# Shaping a nanobody against Helicobacter pylori ribonuclease 3

Ribonuclease 3 cuts double-stranded RNA, and our target is the RNase III domain of the Helicobacter pylori enzyme. The site is mostly helical, mixing hydrophobic and charged side chains with a few loop residues.

Target sequence: YTTLEKALGYSFKDKRLLEQALTHKSCKLALNNERLEFLGDAVLGLVIGELLYHKFYQYDEGKLSKLRAAIVSAHGFTKLAKAIALQDYLRVSSSEEISKGREKPSILSSAFEALMAGVYLEAG

Starting nanobody: QVQLQESGGGLVQAGGSLRLSCTTSGRIPSRWAMSWFRQAPGEEREFVGAINLRDGSTYYADSVKGRFTISRDNAKNTFYLQMNSLKTEDTAVYYCAAGVPFLRRLEELYAYWGQGTQVTVSS

This is the structural model for those sequences.
Amino acid sequence: YTTLEKALGYSFKDKRLLEQALTHKSCKLALNNERLEFLGDAVLGLVIGELLYHKFYQYDEGKLSKLRAAIVSAHGFTKLAKAIALQDYLRVSSSEEISKGREKPSILSSAFEALMAGVYLEAG
Amino acid sequence: QVQLQESGGGLVQAGGSLRLSCTTSGRIPSRWAMSWFRQAPGEEREFVGAINLRDGSTYYADSVKGRFTISRDNAKNTFYLQMNSLKTEDTAVYYCAAGVPFLRRLEELYAYWGQGTQVTVSS
């Protein structure tokens, strides 16, 4: 995980939290990334909203909302996930491996959200 | 609103050293990062390195690792890029930027940018 953590700019203190964020529900384990995904959606909404508020200070609320919706989306998060090669670290079932689940936008975007939630829980 | 201003650029011989400064006005969110980017003529802007404002951790592009060091002086609201063992391929306009601390290589995640300072490395 050292390469992934360098790309993030954060080193997890509890690697079990990192492993949970990378674990797709297809593995049928007691812990997977679904609850972290739920939290991560809220975290990314805040973080991206704050970025847009600063970056596009001349935009009104309607423009900011449309831009946030475009970024805070499965497509937007998939692009961010690929930028750190997140697909290489995912844990999926054997059947998902055969179907190239590591490359599926829905699986990548969910893992990205879960990863951000993990960072938030440890670092605030 | 935050303003960033680079200084310290100039002409230097290969093998030499130069220190760039980035002075900030206003408050940068404490969970953000300060980063350096550079752009050579005819090239896309590329990531050089970053410092996380929360914990001071640093990250560098492979092309500059071991030669460049990022530091900060909180009392002066200033960030530094110390460039050692300079090469002609380091010739570029250097920019400081402030933005979100993850995916540091993506310039789209930076809200504030300086105007840039020219560094020219002669052989």
């Amino acid at each position: 995980y050292t390469t992934l953590e360098k790309a993030l700019g954060y080193s997890f203190k509890d690697k079990r939290l990192l492993e949970q964020a990378l674990t797709h529900k297809s593995c049928k384990l007691a812990l997977n990334n679904e609850r972290l995904e739920f939290l991560g959606d809220a975290v990314l909404g805040l973080v991206i909203g704050e970025l847009l508020y600063h970056k596009f200070y001349q935009y009104d609320e309607g423009k900011l909302s449309k831009l946030r919706a475009a970024i805070v989306s499965a497509h937007g998060f998939t692009k961010l996930a690929k930028a750190i090669a997140l697909q290489d670290y995912l844990r999926v079932s054997s059947s998902e491996e055969i179907s190239k689940g590591r490359e599926k936008p829905s699986i990548l975007s969910s893992a990205f959200e879960a990863l951000m939630a993990g960072v938030y829980l440890e670092a605030g | 609103q935050v303003q960033l201003q680079e200084s310290g650029g100039g002409l230097v011989q290969a093998g030499g050293s130069l220190r760039l400064s980035c002075t900030t006005s206003g408050r940068i969110p404490s969970r953000w990062a300060m980063s350096w980017f550079r752009q050579a003529p005819g090239e896309e802007r590329e990531f050089v390195g970053a410092i996380n404002l929360r914990d001071g951790s640093t990250y560098y592009a492979d092309s500059v690792k071991g030669r460049f060091t990022i530091s900060r002086d909180n009392a002066k609201n200033t960030f530094y890029l110390q460039m050692n063992s300079l090469k002609t391929e380091d010739t570029a306009v250097y920019y400081c930027a402030a933005g979100v601390p993850f995916l540091r290589r993506l310039e789209e995640l930076y809200a504030y940018w300086g105007q840039g300072t020219q560094v020219t490395v002669s052989s």

Both chains are numbered sequentially, without an antibody numbering scheme. All structures and outcomes here are computed predictions, and real binding may differ. Each mutant is made from the running best and compared with it, beginning with the starting nanobody.

## CDR3 against the helices

Introduced into this binder, L103V is predicted to be neutral for binding. The CDR3 leucine rests against target L80, I84 and F112. Valine keeps F112 and trades the others for target L8 and M116, apparently an even exchange of hydrophobic contacts. Leucine stays.

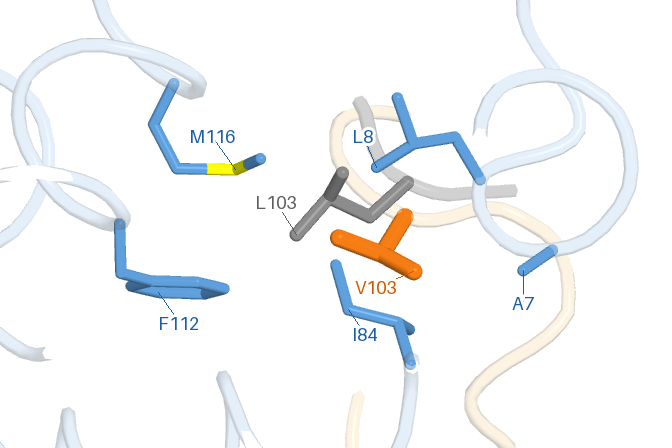
L103V, with the old binder overlaid on the new pose, the old side chain gray, the new one orange and target L8, I84, F112 and M116 blue. Each close-up shows one of several predicted models, with close polar atoms joined by dashes; the description keeps to bonds found in a majority of the models.

For L103W, the expected consequence for complex formation is a loss. Tryptophan reaches target L8, L44, F112 and M116, while the binder's neighboring F102 loses M116. Since valine is tolerated, the bulky ring may be crowding this patch.

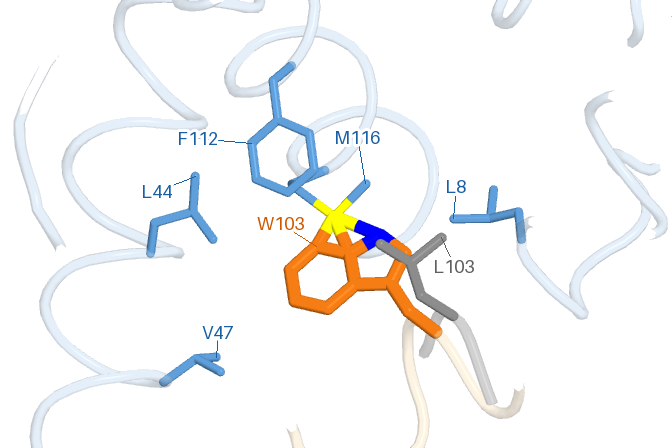
L103W near target L8, L44, F112 and M116, with the old binder overlaid on the new pose.

The modeled complex suggests that L109V leaves binding about the same. Leucine leans on target L51, which the shorter valine only grazes. Binder L103 meanwhile gains contact with target L8, possibly compensating. The change is not kept.

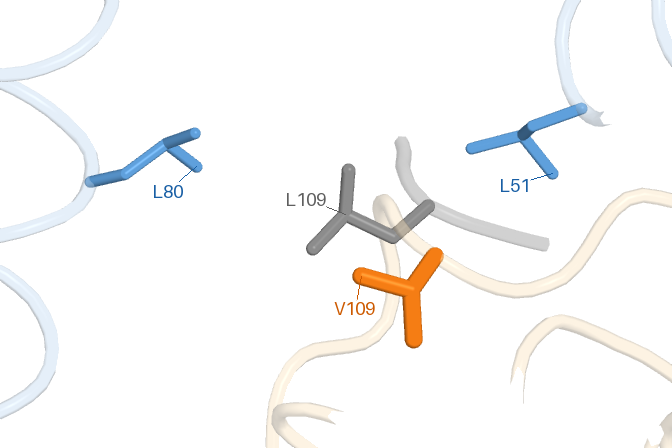
L109V beside target L51 and L80.

Y112S, at the end of CDR3, is a predicted setback. Tyrosine both lies against target H54 and hydrogen bonds to it, whereas serine makes no lasting contact. It still has a hydroxyl, but presumably lacks the ring's reach and surface.

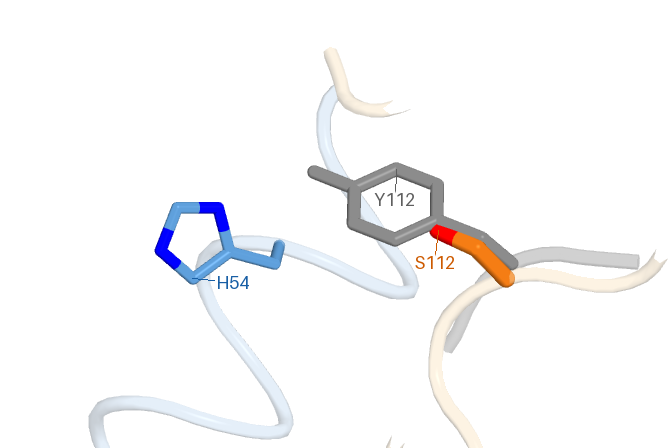
Y112S beside target H54.

## The target's N-terminal loop

The computed effect of R104I on complex formation is a gain. This CDR3 arginine touches target G9 and hydrogen bonds to its backbone. Isoleucine keeps the contact without the bond, and binder L103 gains a backbone-to-backbone hydrogen bond with target L8. A nonpolar residue may help the two backbones settle together. This mutant becomes the running best.

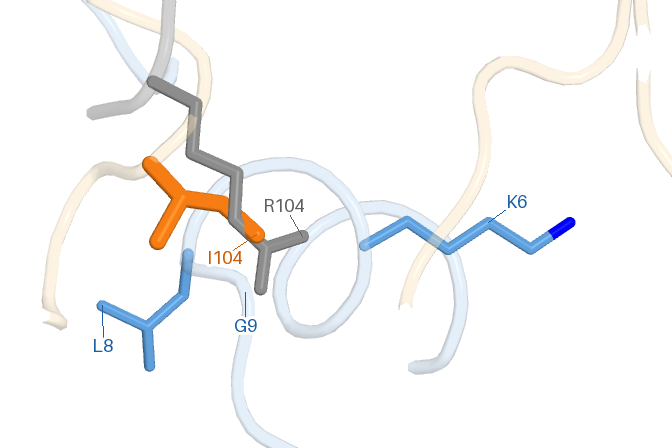
R104I near target K6, L8 and G9.

Modeling suggests that Y59N, in CDR2, makes little difference to binding. Tyrosine covers target G9 and Y10 and hydrogen bonds to the G9 backbone. Asparagine bonds to the backbone of target K6 instead, which may offset the loss. Tyrosine stays.

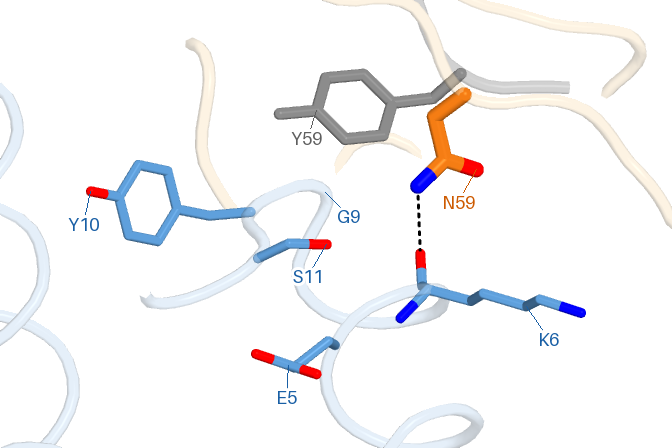
Y59N near target K6, G9 and Y10.

## CDR1 beside target H54

Placed in the running best, P29V is predicted to be neutral. Valine sits against target H54 just as proline does, so another compact nonpolar side chain seems to serve, even though binder W32 loses its hydrogen bond to target E50. Proline is retained.

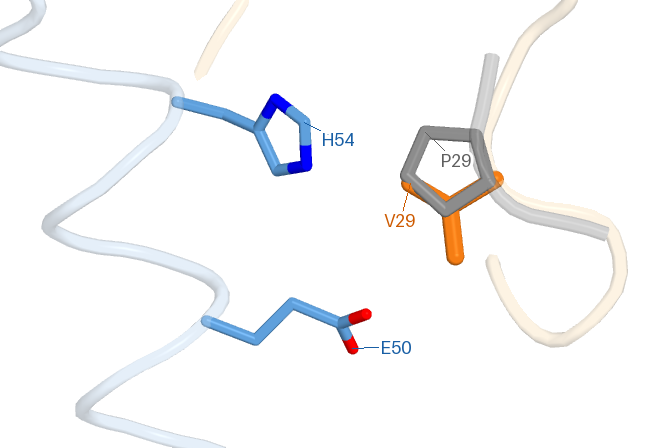
P29V beside target E50 and H54.

With P29A, the expected result is a loss of binding strength. Alanine gives up target H54 and only brushes E50, while binder W32 comes away from target L51. A lone methyl group is probably too small to do what proline and valine do.

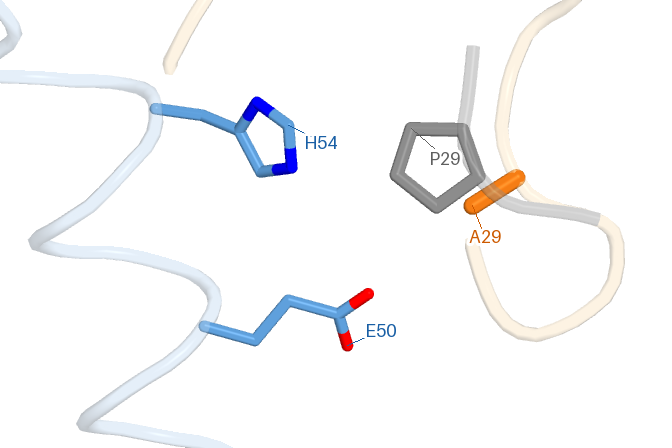
P29A with target E50 and H54.

## CDR2 beside target Y10

The modeled complex suggests that D55L tightens binding. The binder's aspartate has no stable partner on the target, but leucine settles against target Y10, with no other contacts changing. The likely benefit is new hydrophobic contact with an aromatic ring. D55L joins R104I in the running best.

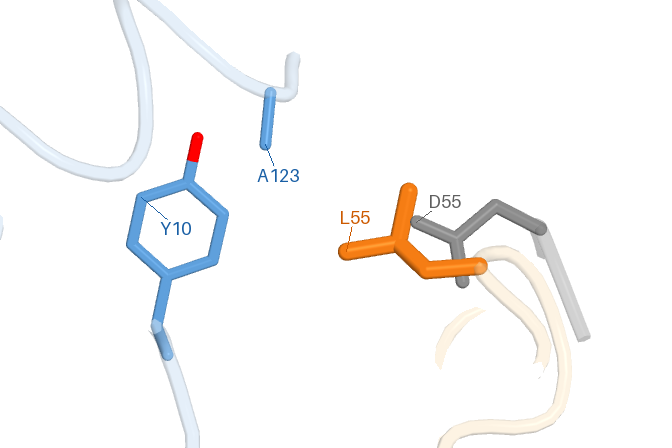
D55L near target Y10 and A123.

## The helix from target E50 to K55

Introduced into CDR3, A111D is a severe setback for predicted binding. Alanine nestles against target H54 and K55. With aspartate, the binder cannot be placed reliably, so there are no new contacts to interpret. The nearby lysine might look inviting for an acid, but a larger, charged group may simply not fit.

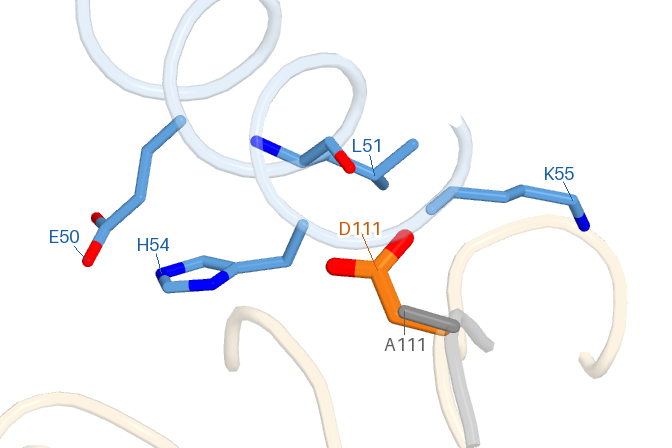
A111D with target E50, L51, H54 and K55.

For P29S, the computed consequence is weaker binding. Proline's contact with target H54 disappears, and serine finds no steady replacement. Binder W32 also loses its hold on target E50 and L51. As with alanine, a small residue here seems to leave that tryptophan less well supported.

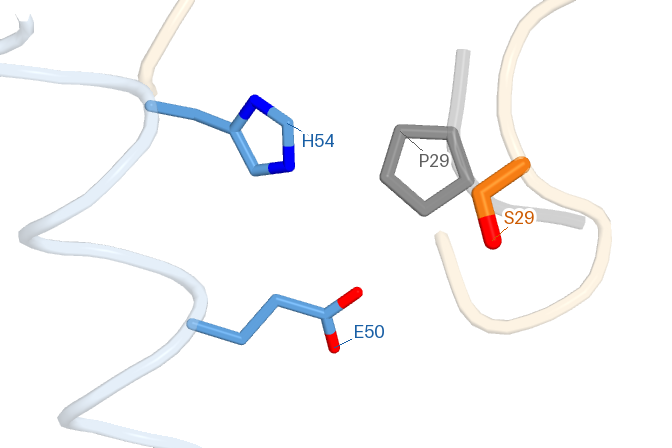
P29S near target E50 and H54.

## Around target G9 and G124

Modeling suggests that I104P binds more tightly than the running best. Proline touches target G9 as isoleucine does, and binder Y59 gains a hydrogen bond to the backbone of target Y10. The benefit may lie in how the surrounding residues sit, since the direct contact does not explain it. Proline is carried forward alongside D55L.

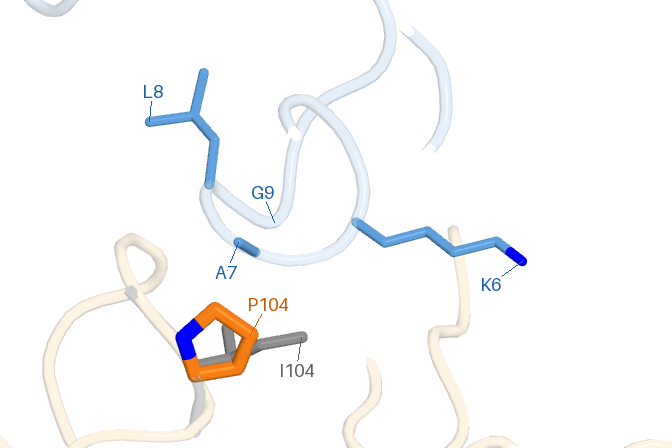
I104P beside target K6, A7, L8 and G9.

In this binder, R31S is expected to be a neutral change. The CDR1 arginine hydrogen bonds to the backbone of target G124, whereas serine merely skims target E50. That bond appears dispensable, but with nothing gained, arginine stays.

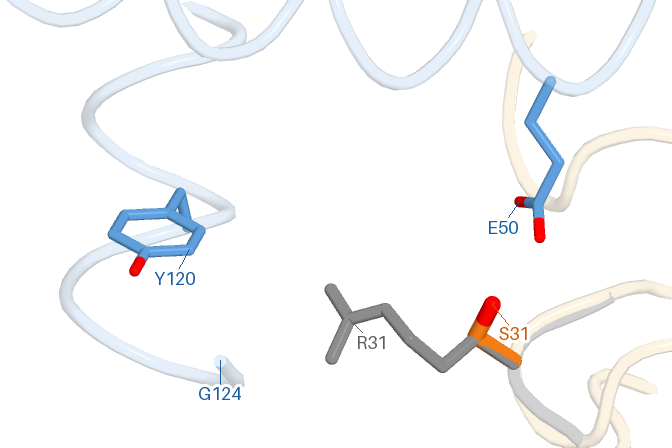
R31S near target E50, Y120 and G124.

P104F makes no appreciable difference to predicted complex formation. Phenylalanine also rests on target G9. Elsewhere, binder Y59 loses some contacts while binder F102 picks up target L8. A tie between such different shapes argues that proline's rigidity is not essential, though proline remains in the running best.

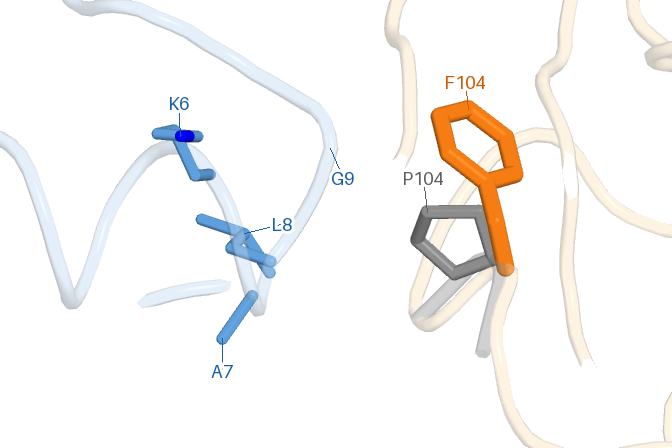
P104F with target K6, A7, L8 and G9.

The modeled complex suggests that Y59D loosens binding. By now tyrosine lies across target K6, G9 and Y10 and hydrogen bonds to the backbone of G9, Y10 and S11. Aspartate keeps only the K6 contact. Asparagine's earlier tie could mean that the negative charge is the problem, or that tyrosine now has more to lose. The two mutants have different parents, so the question stays open.

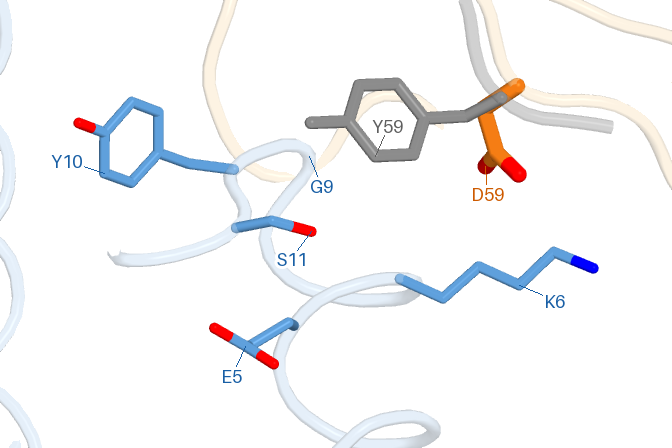
Y59D near target K6, G9, Y10 and S11.

## Back at target H54 and K55

Introduced into the running best, A111L is a large predicted setback. Leucine still touches target H54 and K55, but binder R31 and R54 lose their hydrogen bonds to target G124, and binder L55 leaves target Y10. New contacts, including a salt bridge from binder R31 to target E50, do not rescue it. Together with the aspartate result, this suggests a tight space where extra bulk shifts the whole nanobody.

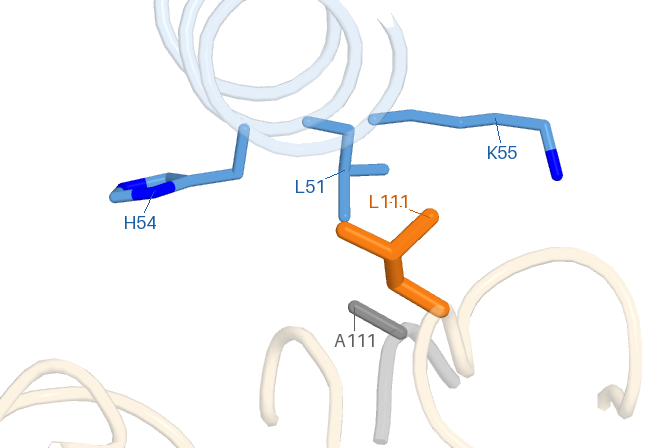
A111L beside target L51, H54 and K55.

For P29H, the expected effect on complex formation is a loss. Proline here touches target E50 and H54, while histidine holds neither, and binder W32 loses its hydrogen bond to E50. Valine sheds that bond without penalty, so the missing H54 contact, shared with alanine and serine, is the likelier cause.

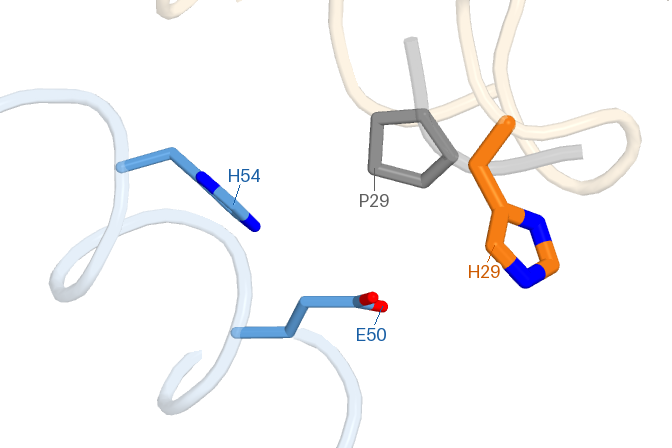
P29H beside target E50 and H54.

## What this target wants

The best design overall is D55L/R104P, with the proline reached by way of isoleucine. It is predicted to bind far better than the starting nanobody, and its interface is modeled with confidence.

Final sequence: QVQLQESGGGLVQAGGSLRLSCTTSGRIPSRWAMSWFRQAPGEEREFVGAINLRLGSTYYADSVKGRFTISRDNAKNTFYLQMNSLKTEDTAVYYCAAGVPFLPRLEELYAYWGQGTQVTVSS

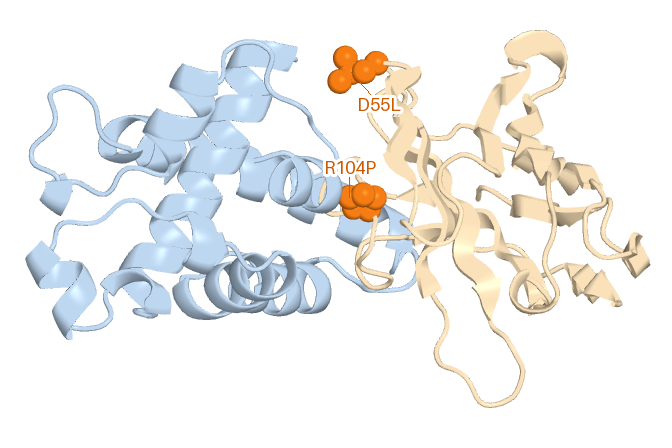
The final complex, with the target pale blue, the binder pale orange and the D55L/R104P side chains as orange spheres.

The predictions favor a hydrophobic CDR3 against the helices. Binder V100, F102, L103, L106 and L109 cover a surface that includes target V47, L51, A83, F112 and M116, although only 103 and 109 are probed by changes. Both accept valine, while tryptophan at 103 is best avoided.

Around target H54, the modeled requirements are stricter. The binder does best with a compact nonpolar proline or valine at 29, tyrosine rather than serine at 112, and above all a small alanine at 111, where aspartate and leucine cause the largest losses.

The predicted gains come along the target's N-terminal loop. There the favored binder has leucine at 55 against target Y10, proline or phenylalanine at 104 against target G9, and tyrosine at 59 to hydrogen bond with the loop's backbone. The residues to avoid along this loop are the charged ones that fare worse: aspartate at binder positions 55 and 59, and arginine at 104.